# Editing a minibinder against a cupin-family protein

The starting design is a 90-residue minibinder that sits against its target with two helices and two strands. The target is a mannose-6-phosphate isomerase-like protein of the cupin superfamily, from Actinomycetes.

Target sequence: MPDLSVGTYCIPAGGVDTQSPHTEDEIYVVTSGRARIVTPDGEAEVGPGAVIFVPTGEEHRFVDITEDLTLLVVFGPAYGSRATSHA

Starting design: SLRVRMRMRREGDEIVVDLVDEDGEPYTLEMKVISKMGSPRRFKRMLRRFIEIEEDPEIRRKAEIVLAVLEELERDGELPDFVAVFRVRR

Folding the sequences together gives this model.
């Protein structure tokens, strides 16, 4: 039984990050591309090799995507708050 | 676990860590706080699990470096609750 889920999230250059706030903690690992991540309290440039922790409920968006952005997204605990992903 | 030698400094709103891993490979980790509502304990737990399953050795090593730095900061009592971006480079 996994205590986390892993997926891929891609936003093309010039694209719009349309994510809704999540009920899980997340780790993003940028595998390719360039962008900025923005929260209400700050921002940072991101590119390949960036590792980002976003706790449950934290508002964030990837913006200024200048090269096609590919992310590994790690969720944990996986779907526990929604009880929909027990596999 | 990584046995590393680290040097840390503040540069504006970033913490910069220069380190050398057990194989002698140098890394620079830049950590920027972009929110104050994080939970480092949960982040570390997720990283440990991710390291166990990640098959790409370059991605796995980056996660290992972030985890090692978080562990050292926690031992030193320097680990605040925050959301951070870690940029790991050689």
């Amino acid at each position: 039984m996994p205590d986390l889920s892993v997926g891929t999230y891609c936003i093309p250059a010039g694209g719009v990050d349309t994510q809704s706030p999540h009920t899980e903690d997340e780790i993003y690992v940028v595998t390719s591309g360039r962008a900025r991540i923005v929260t209400p309290d700050g921002e940072a440039e991101v590119g390949p090799g960036a590792v980002i922790f976003v706790p449950t409920g934290e508002e964030h968006r990837f913006v200024d995507i200048t090269e096609d952005l590919t992310l590994l997204v790690v969720f944990g605990p996986a779907y526990g708050s929604r009880a929909t992903s027990h596999a | 676990s990584l046995r590393v030698r680290m040097r840390m400094r503040r540069e504006g709103d970033e913490i910069v860590v220069d380190l050398v891993d057990e194989d002698g490979e140098p890394y620079t980790l830049e950590m920027k706080v972009i929110s104050k509502m994080g939970s480092p304990r949960r982040f570390k737990r997720m990283l440990r699990r991710f390291i166990e399953i990640e098959e790409d050795p370059e991605i796995r090593r980056k996660a290992e470096i972030v985890l090692a730095v978080l562990e050292e900061l926690e031992r030193d009592g320097e680990l605040p609750d925050f959301v951070a971006v870690f940029r790991v480079r050689r």

The binder's strand 4 pairs with a target strand, with Ala84 and Phe86 making backbone hydrogen bonds to the target's Phe53 and Val51. Helix 1 lays Phe43, Met46, Leu47 and Phe50 over a hydrophobic patch around target Ile27, Val29 and Val74, while its Arg42 and Arg49 form salt bridges with target Asp25 and Asp3. Helix 2 rests Val66 on target Val51, and strand 3 sets Ile34 against target Thr39.

All structures and changes in binding here come from computation, not experiment. Each design is made from, and compared with, the best one so far, called the parent.

## 1. F43Y

The F43Y variant is predicted to leave the binder less able to bind the target. In helix 1, Phe43 lies against target Ile27 and Phe53. Tyrosine keeps both, reaches target Asp25 and hydrogen bonds to the backbone of target Val54, although the binder's Arg42 loses its packing against Asp25. The new bond may not repay the cost of taking a hydroxyl out of water. Phe43 stays.

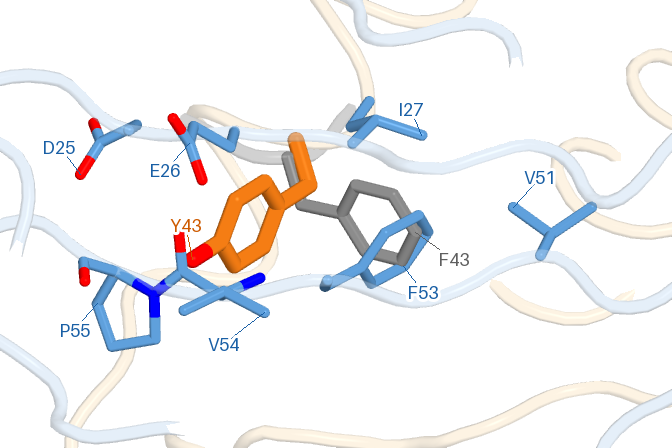
F43Y, with the old side chain in gray, the new one in orange and target residues, including Asp25, Ile27, Phe53 and Val54, in blue. The close-ups each come from a single predicted structure, whose polar contacts are dashed; only those that persist from model to model count as bonds in the text.

## 2. V17A+V83S

In terms of predicted binding, V17A+V83S makes the binder superior to the parent. Position 17, in strand 2, has no lasting target contact before or after. In strand 4, Val83 leans on target Pro55 and Glu58, which serine only grazes. A small polar residue may be a better neighbor for the charged glutamate, but neither edit can be credited alone. Both carry forward.

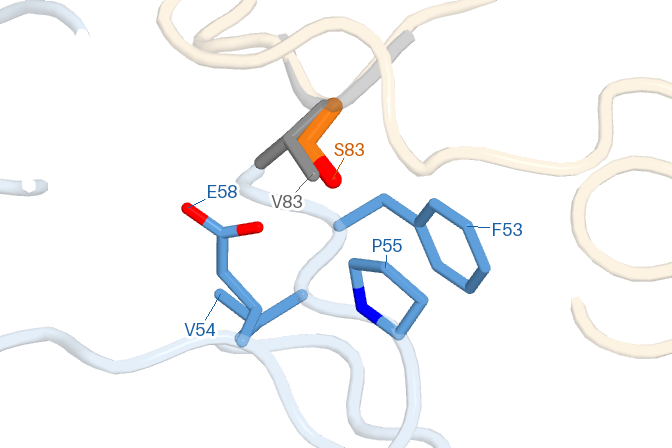
V83S beside target Phe53, Val54, Pro55 and Glu58.

## 3. S39Y+V66F

With S39Y+V66F, modelled binding drops sharply. In the parent, the loop residue Ser39 brushes target Phe53, and Val66 in helix 2 sits on target Val51. The variant cannot be placed reliably on the target, so there are no new contacts to read. Either added ring might crowd the interface, and both edits are discarded.

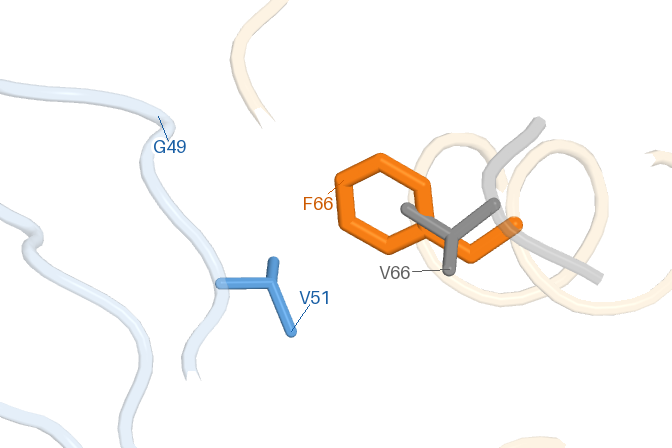
V66F with target Gly49 and Val51.

## 4. R42V+F86I

The R42V+F86I variant is expected to bind less well than the parent. In helix 1, Val42 still touches target Asp25 but cannot make arginine's salt bridge. In strand 4, Ile86 keeps the backbone bond and packing with target Val51 and adds contact with target Phe53. The lost charge pair, the lost aromatic ring or both could be responsible. Neither edit is kept.

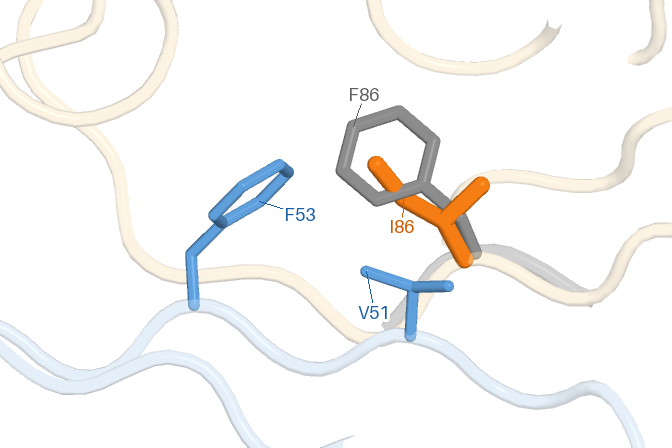
F86I next to target Val51 and Phe53.

## 5. I34L

For binding the target, I34L is predicted to improve on the parent. Ile34, in strand 3, contacts target Ile37, Thr39 and Glu43 and makes a backbone hydrogen bond to Thr39. Leucine retains only the packing with Thr39 and Glu43. Elsewhere, the binder's Phe82 settles onto target Phe53, and its Ser83 onto target Pro55. Moving the side-chain branch away from the backbone may let this edge of the binder seat better. Leu34 joins the parent.

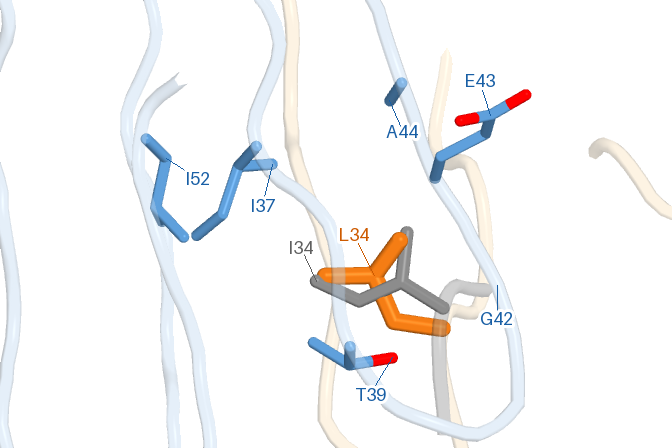
I34L among target Ile37, Thr39, Glu43 and Ile52.

## 6. A63F

With A63F, computed binding falls. Ala63, in helix 2, has no persistent contact with the target, whereas phenylalanine reaches target Ile27, Val29 and Val51. At the same time, the binder's Phe50 loses Val29 and its Val66 loses Val51. The new ring seems to displace neighbors that already cover this patch, so the extra reach comes at a price. Ala63 stays.

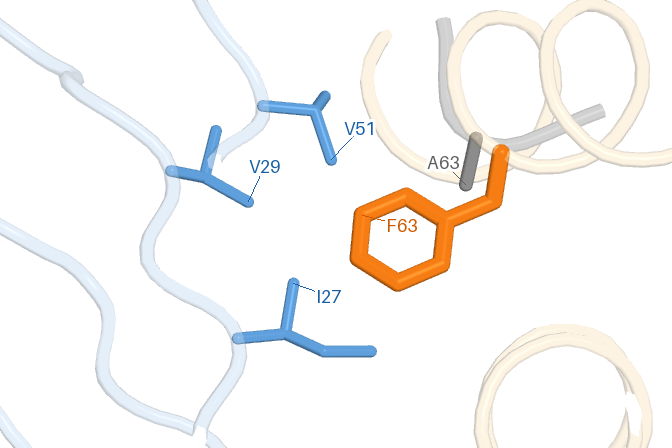
A63F with target Ile27, Val29 and Val51.

## 7. F82M

The F82M variant is predicted to leave the binder better able to bind. Phe82, in the loop before strand 4, rests against target Phe53, while methionine only skims it. The contacts do not explain the gain, though a flexible nonpolar side chain might fit the loop more easily than a rigid ring. This design becomes the parent.

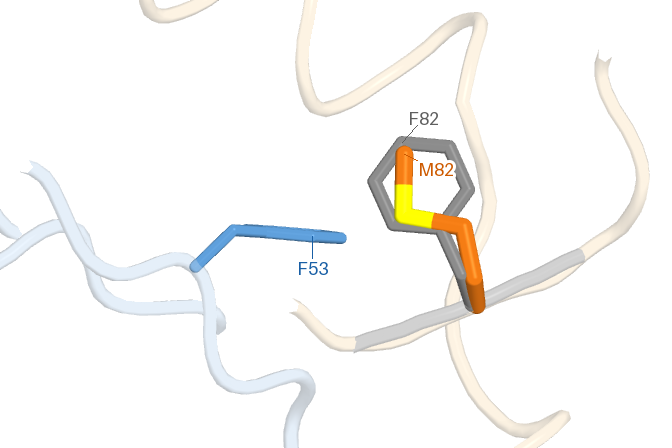
F82M near target Phe53.

## 8. M46V

In modelled binding, M46V makes the binder far inferior to the parent. From helix 1, Met46 spreads across target Leu4, Asp25, Glu26, Ile27, Val74 and Gly76. Valine reaches only Ile27 and Val74. It is probably too short to fill this space, and its branched shape is also less suited to a helix. A new contact between binder Lys32 and target Ala44 does not make up the difference, and Met46 stays.

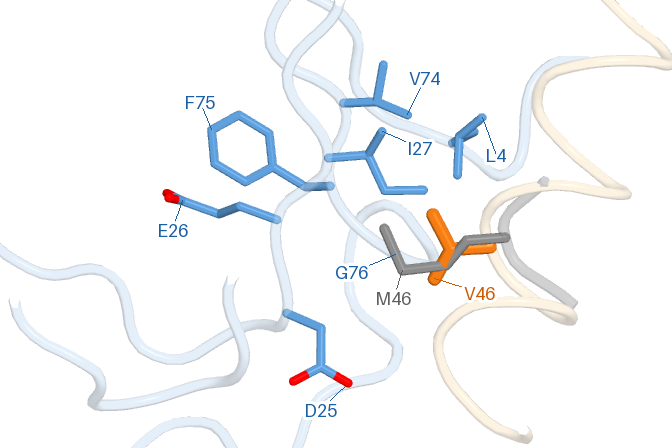
M46V amid target Leu4, Asp25, Glu26, Ile27, Val74 and Gly76.

## 9. M82R

With M82R, predicted binding drops steeply. The binder's Met82 lightly touches target Phe53, and arginine finds no stable partner on the target. Binder Val85 also loses target Val46, while binder Leu34 gains a backbone bond to target Thr39. These shifts hardly account for so large a loss, but a charge may be poorly tolerated in this loop. The parent keeps Met82.

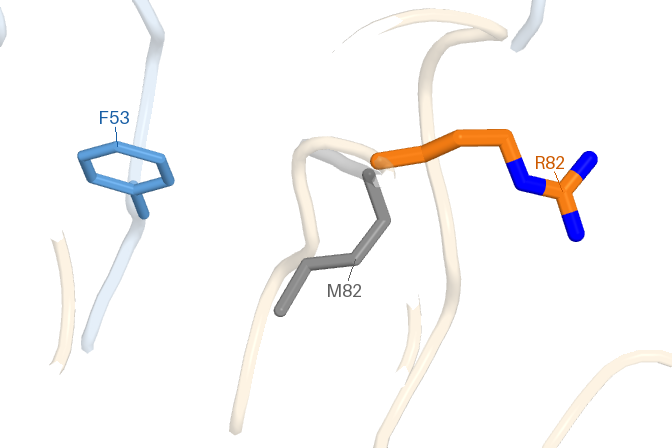
M82R near target Phe53.

## 10. F86R

The F86R variant is expected to be much less able to bind. In strand 4, Phe86 holds target Val51 through both a backbone hydrogen bond and side-chain packing. With arginine, no trustworthy arrangement of the complex emerges. Putting a charge against this hydrophobic surface plausibly disrupts the strand pairing, and the edit is dropped.

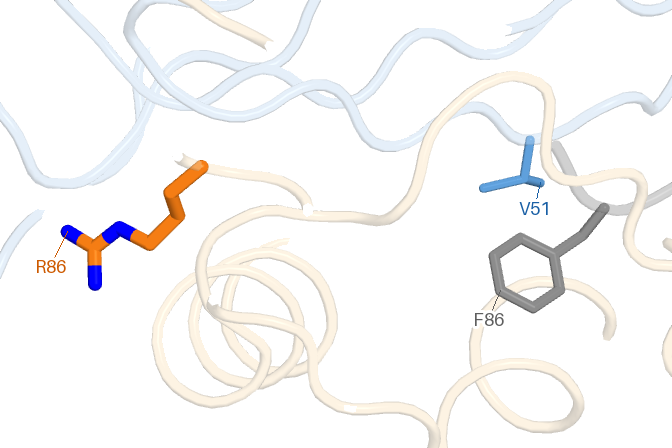
F86R laid onto the earlier design's pose, beside target Val51.

## 11. V66G+R87Y

As far as computed binding goes, V66G+R87Y leaves the binder well below the parent. Arg87, in strand 4, only grazes target Ala44 and Glu45. Tyrosine hydrogen bonds to the target backbone at Glu45, Val46 and Gly47, and lies against Val46 and Ala50.

In helix 2, however, Gly66 gives up target Val51 and Ile59 loses target Leu72. The binder's Met37 and Ser83 also lose their contacts with target Glu58. Glycine may leave a gap and loosen the helix, although the two edits cannot be judged separately. Neither carries forward.

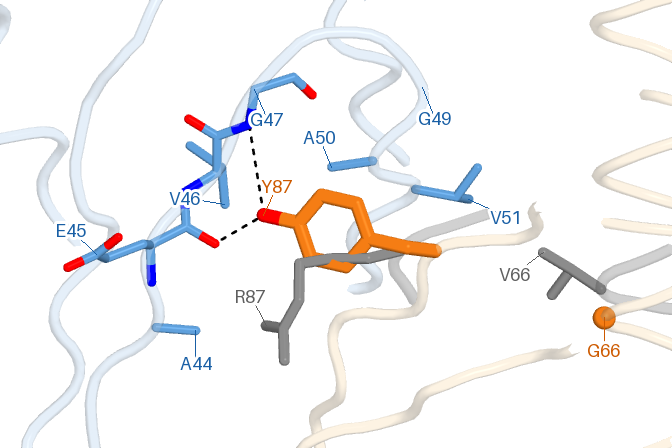
V66G+R87Y with target Glu45, Val46, Gly47, Ala50 and Val51.

## 12. F86L

With F86L, modelled binding declines. Leucine preserves strand 4's backbone bond to target Val51 but loses the side-chain packing that Phe86 has there. This suggests that the position needs the ring's size or shape as well as its hydrophobic character. Phe86 stays.

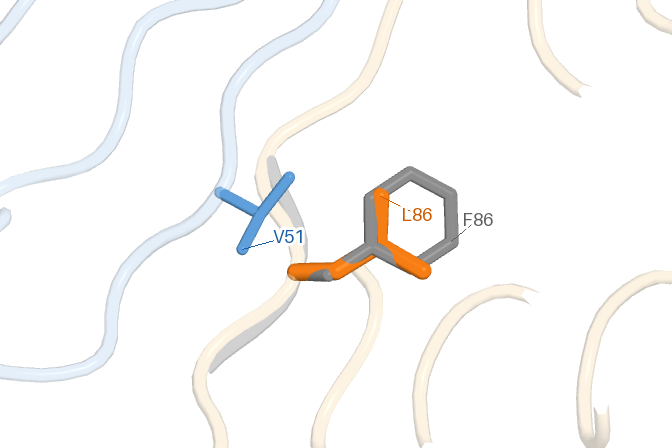
F86L beside target Val51.

## 13. R49Y

The R49Y variant is predicted to bind about as well as the parent. Arg49, in helix 1, forms a salt bridge with target Asp3 and lies along target Leu4. Tyrosine keeps only Leu4, but the binder's Arg45 takes over the bridge. Other packing shifts both ways: binder Ile53 gains target Val6, for example, while binder Ile59 loses target Leu72. The changes may roughly cancel, and the parent is retained.

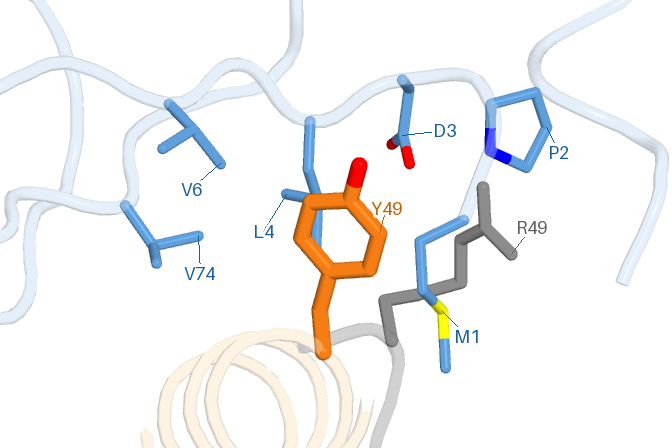
R49Y with target Asp3, Leu4, Val6 and Val74.

## 14. R49K

In expected binding, R49K puts the binder about on par with the parent. Lysine maintains the contact with target Leu4 but, despite its positive charge, loses the salt bridge to target Asp3. No other residue steps in this time, which suggests that the bridge contributes little. The parent keeps Arg49.

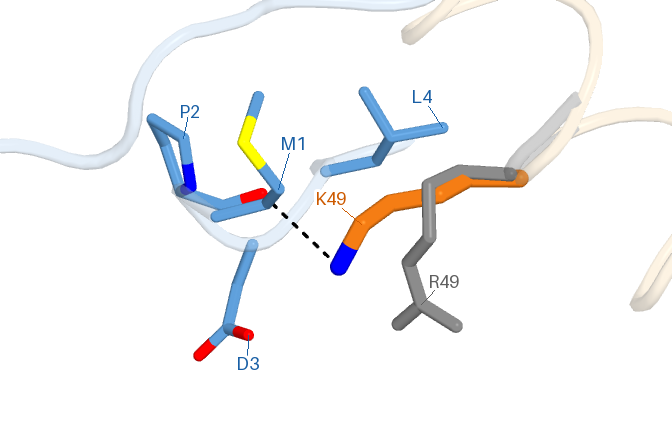
R49K alongside target Met1, Pro2, Asp3 and Leu4.

## 15. R42W+E54Q

With R42W+E54Q, computed binding falls a long way. In this parent, Arg42 in helix 1 only brushes target Asp25, and tryptophan makes similarly faint contact with target Asp25 and Pro77. Loop position 54 trades a light touch on target Leu72 for one on Thr31.

Elsewhere, binder Met46 loses target Gly76 and binder Ile59 loses target Leu72, though binder Ile53 gains target Val6. One or both edits may act indirectly, by shifting how the helices sit. Both are discarded.

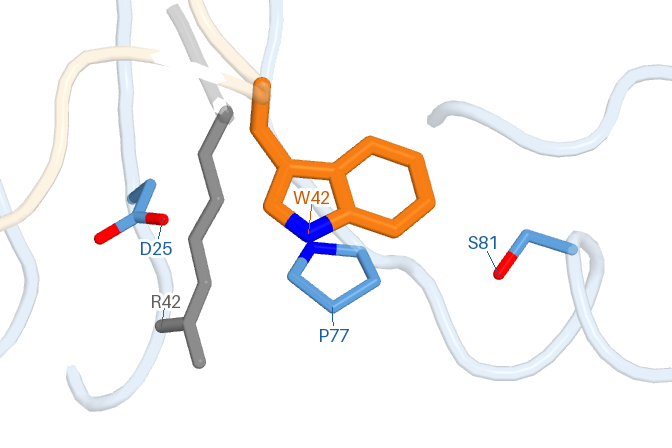
R42W near target Asp25, Pro77 and Ser81.

## 16. R49G

The R49G variant is predicted to leave the binder less able to bind. Glycine loses the bridge to target Asp3 and makes only glancing contact with target Pro2 and Leu4, while binder Met37 comes away from target Glu58. Since tyrosine and lysine are tolerated here, the likelier costs are the missing packing against Leu4 and glycine's tendency to destabilize a helix. Arg49 stays.

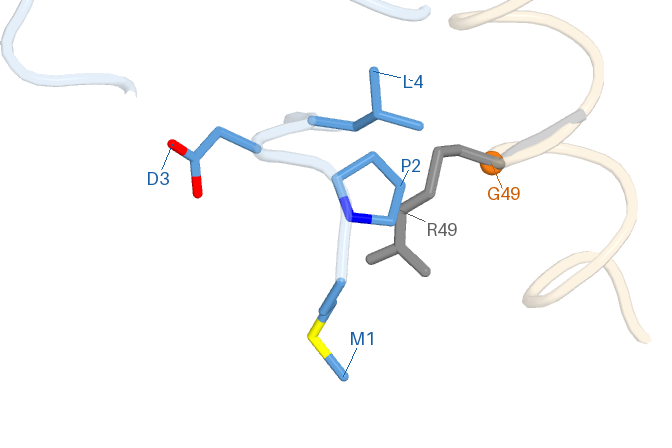
R49G alongside target Met1, Pro2, Asp3 and Leu4.

## 17. F43M+M46R

In terms of predicted binding, F43M+M46R makes the binder much worse than the parent. In helix 1, Phe43 covers target Ile27 and Phe53, and Met46 spans the surface around target Ile27 and Val74. The variant has no dependable placement on the target. Burying arginine's charge is a plausible cause, even with target Asp25 nearby, but losing the ring at position 43 could also contribute. Neither edit is kept.

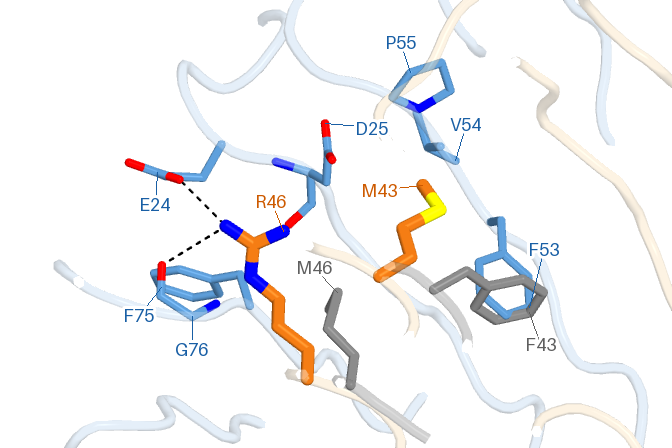
F43M+M46R with target Asp25, Phe53, Phe75 and Gly76.

## What this target wants from a binder

The best design overall is design 7, which carries V17A+I34L+F82M+V83S. It is predicted to bind far better than the starting design, and its interface is modelled with confidence.

Final design: SLRVRMRMRREGDEIVADLVDEDGEPYTLEMKVLSKMGSPRRFKRMLRRFIEIEEDPEIRRKAEIVLAVLEELERDGELPDMSAVFRVRR

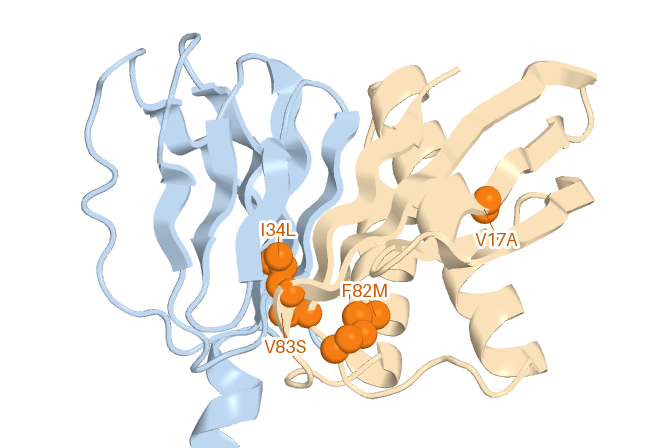
The whole final complex, with the target in pale blue, the binder in pale orange and the side chains that differ from the start as orange spheres.

The predictions favor a paired strand beside well-fitted hydrophobic packing. Binder positions 84 and 86 supply the backbone bonds to target Phe53 and Val51, and phenylalanine does better at 86 than leucine or arginine. In helix 1, the predictions prefer phenylalanine to tyrosine at 43, and the long, nonpolar Met46 over target Ile27 and Val74. The binder's Leu47, Phe50, Ile59, Val66 and Val85 complete this surface, though none is edited on its own. Position 49 appears to need a side chain long enough to reach target Leu4, charged or not.

The predicted gains come from modest edits outside that center: leucine at binder position 34, methionine at 82, and serine at 83 together with alanine at 17. In the final complex, Ser83 hydrogen bonds to target Glu58.

On the binder, the predictions disfavor arginine at 82 or 86, a short side chain at 46, glycine at 49 and a bulky ring at 63. Designs with glycine or phenylalanine at 66, or with Arg42 replaced, also fare poorly, although each carries a second edit. Extra contacts alone do not ensure better predicted binding, particularly when they displace packing that is already there.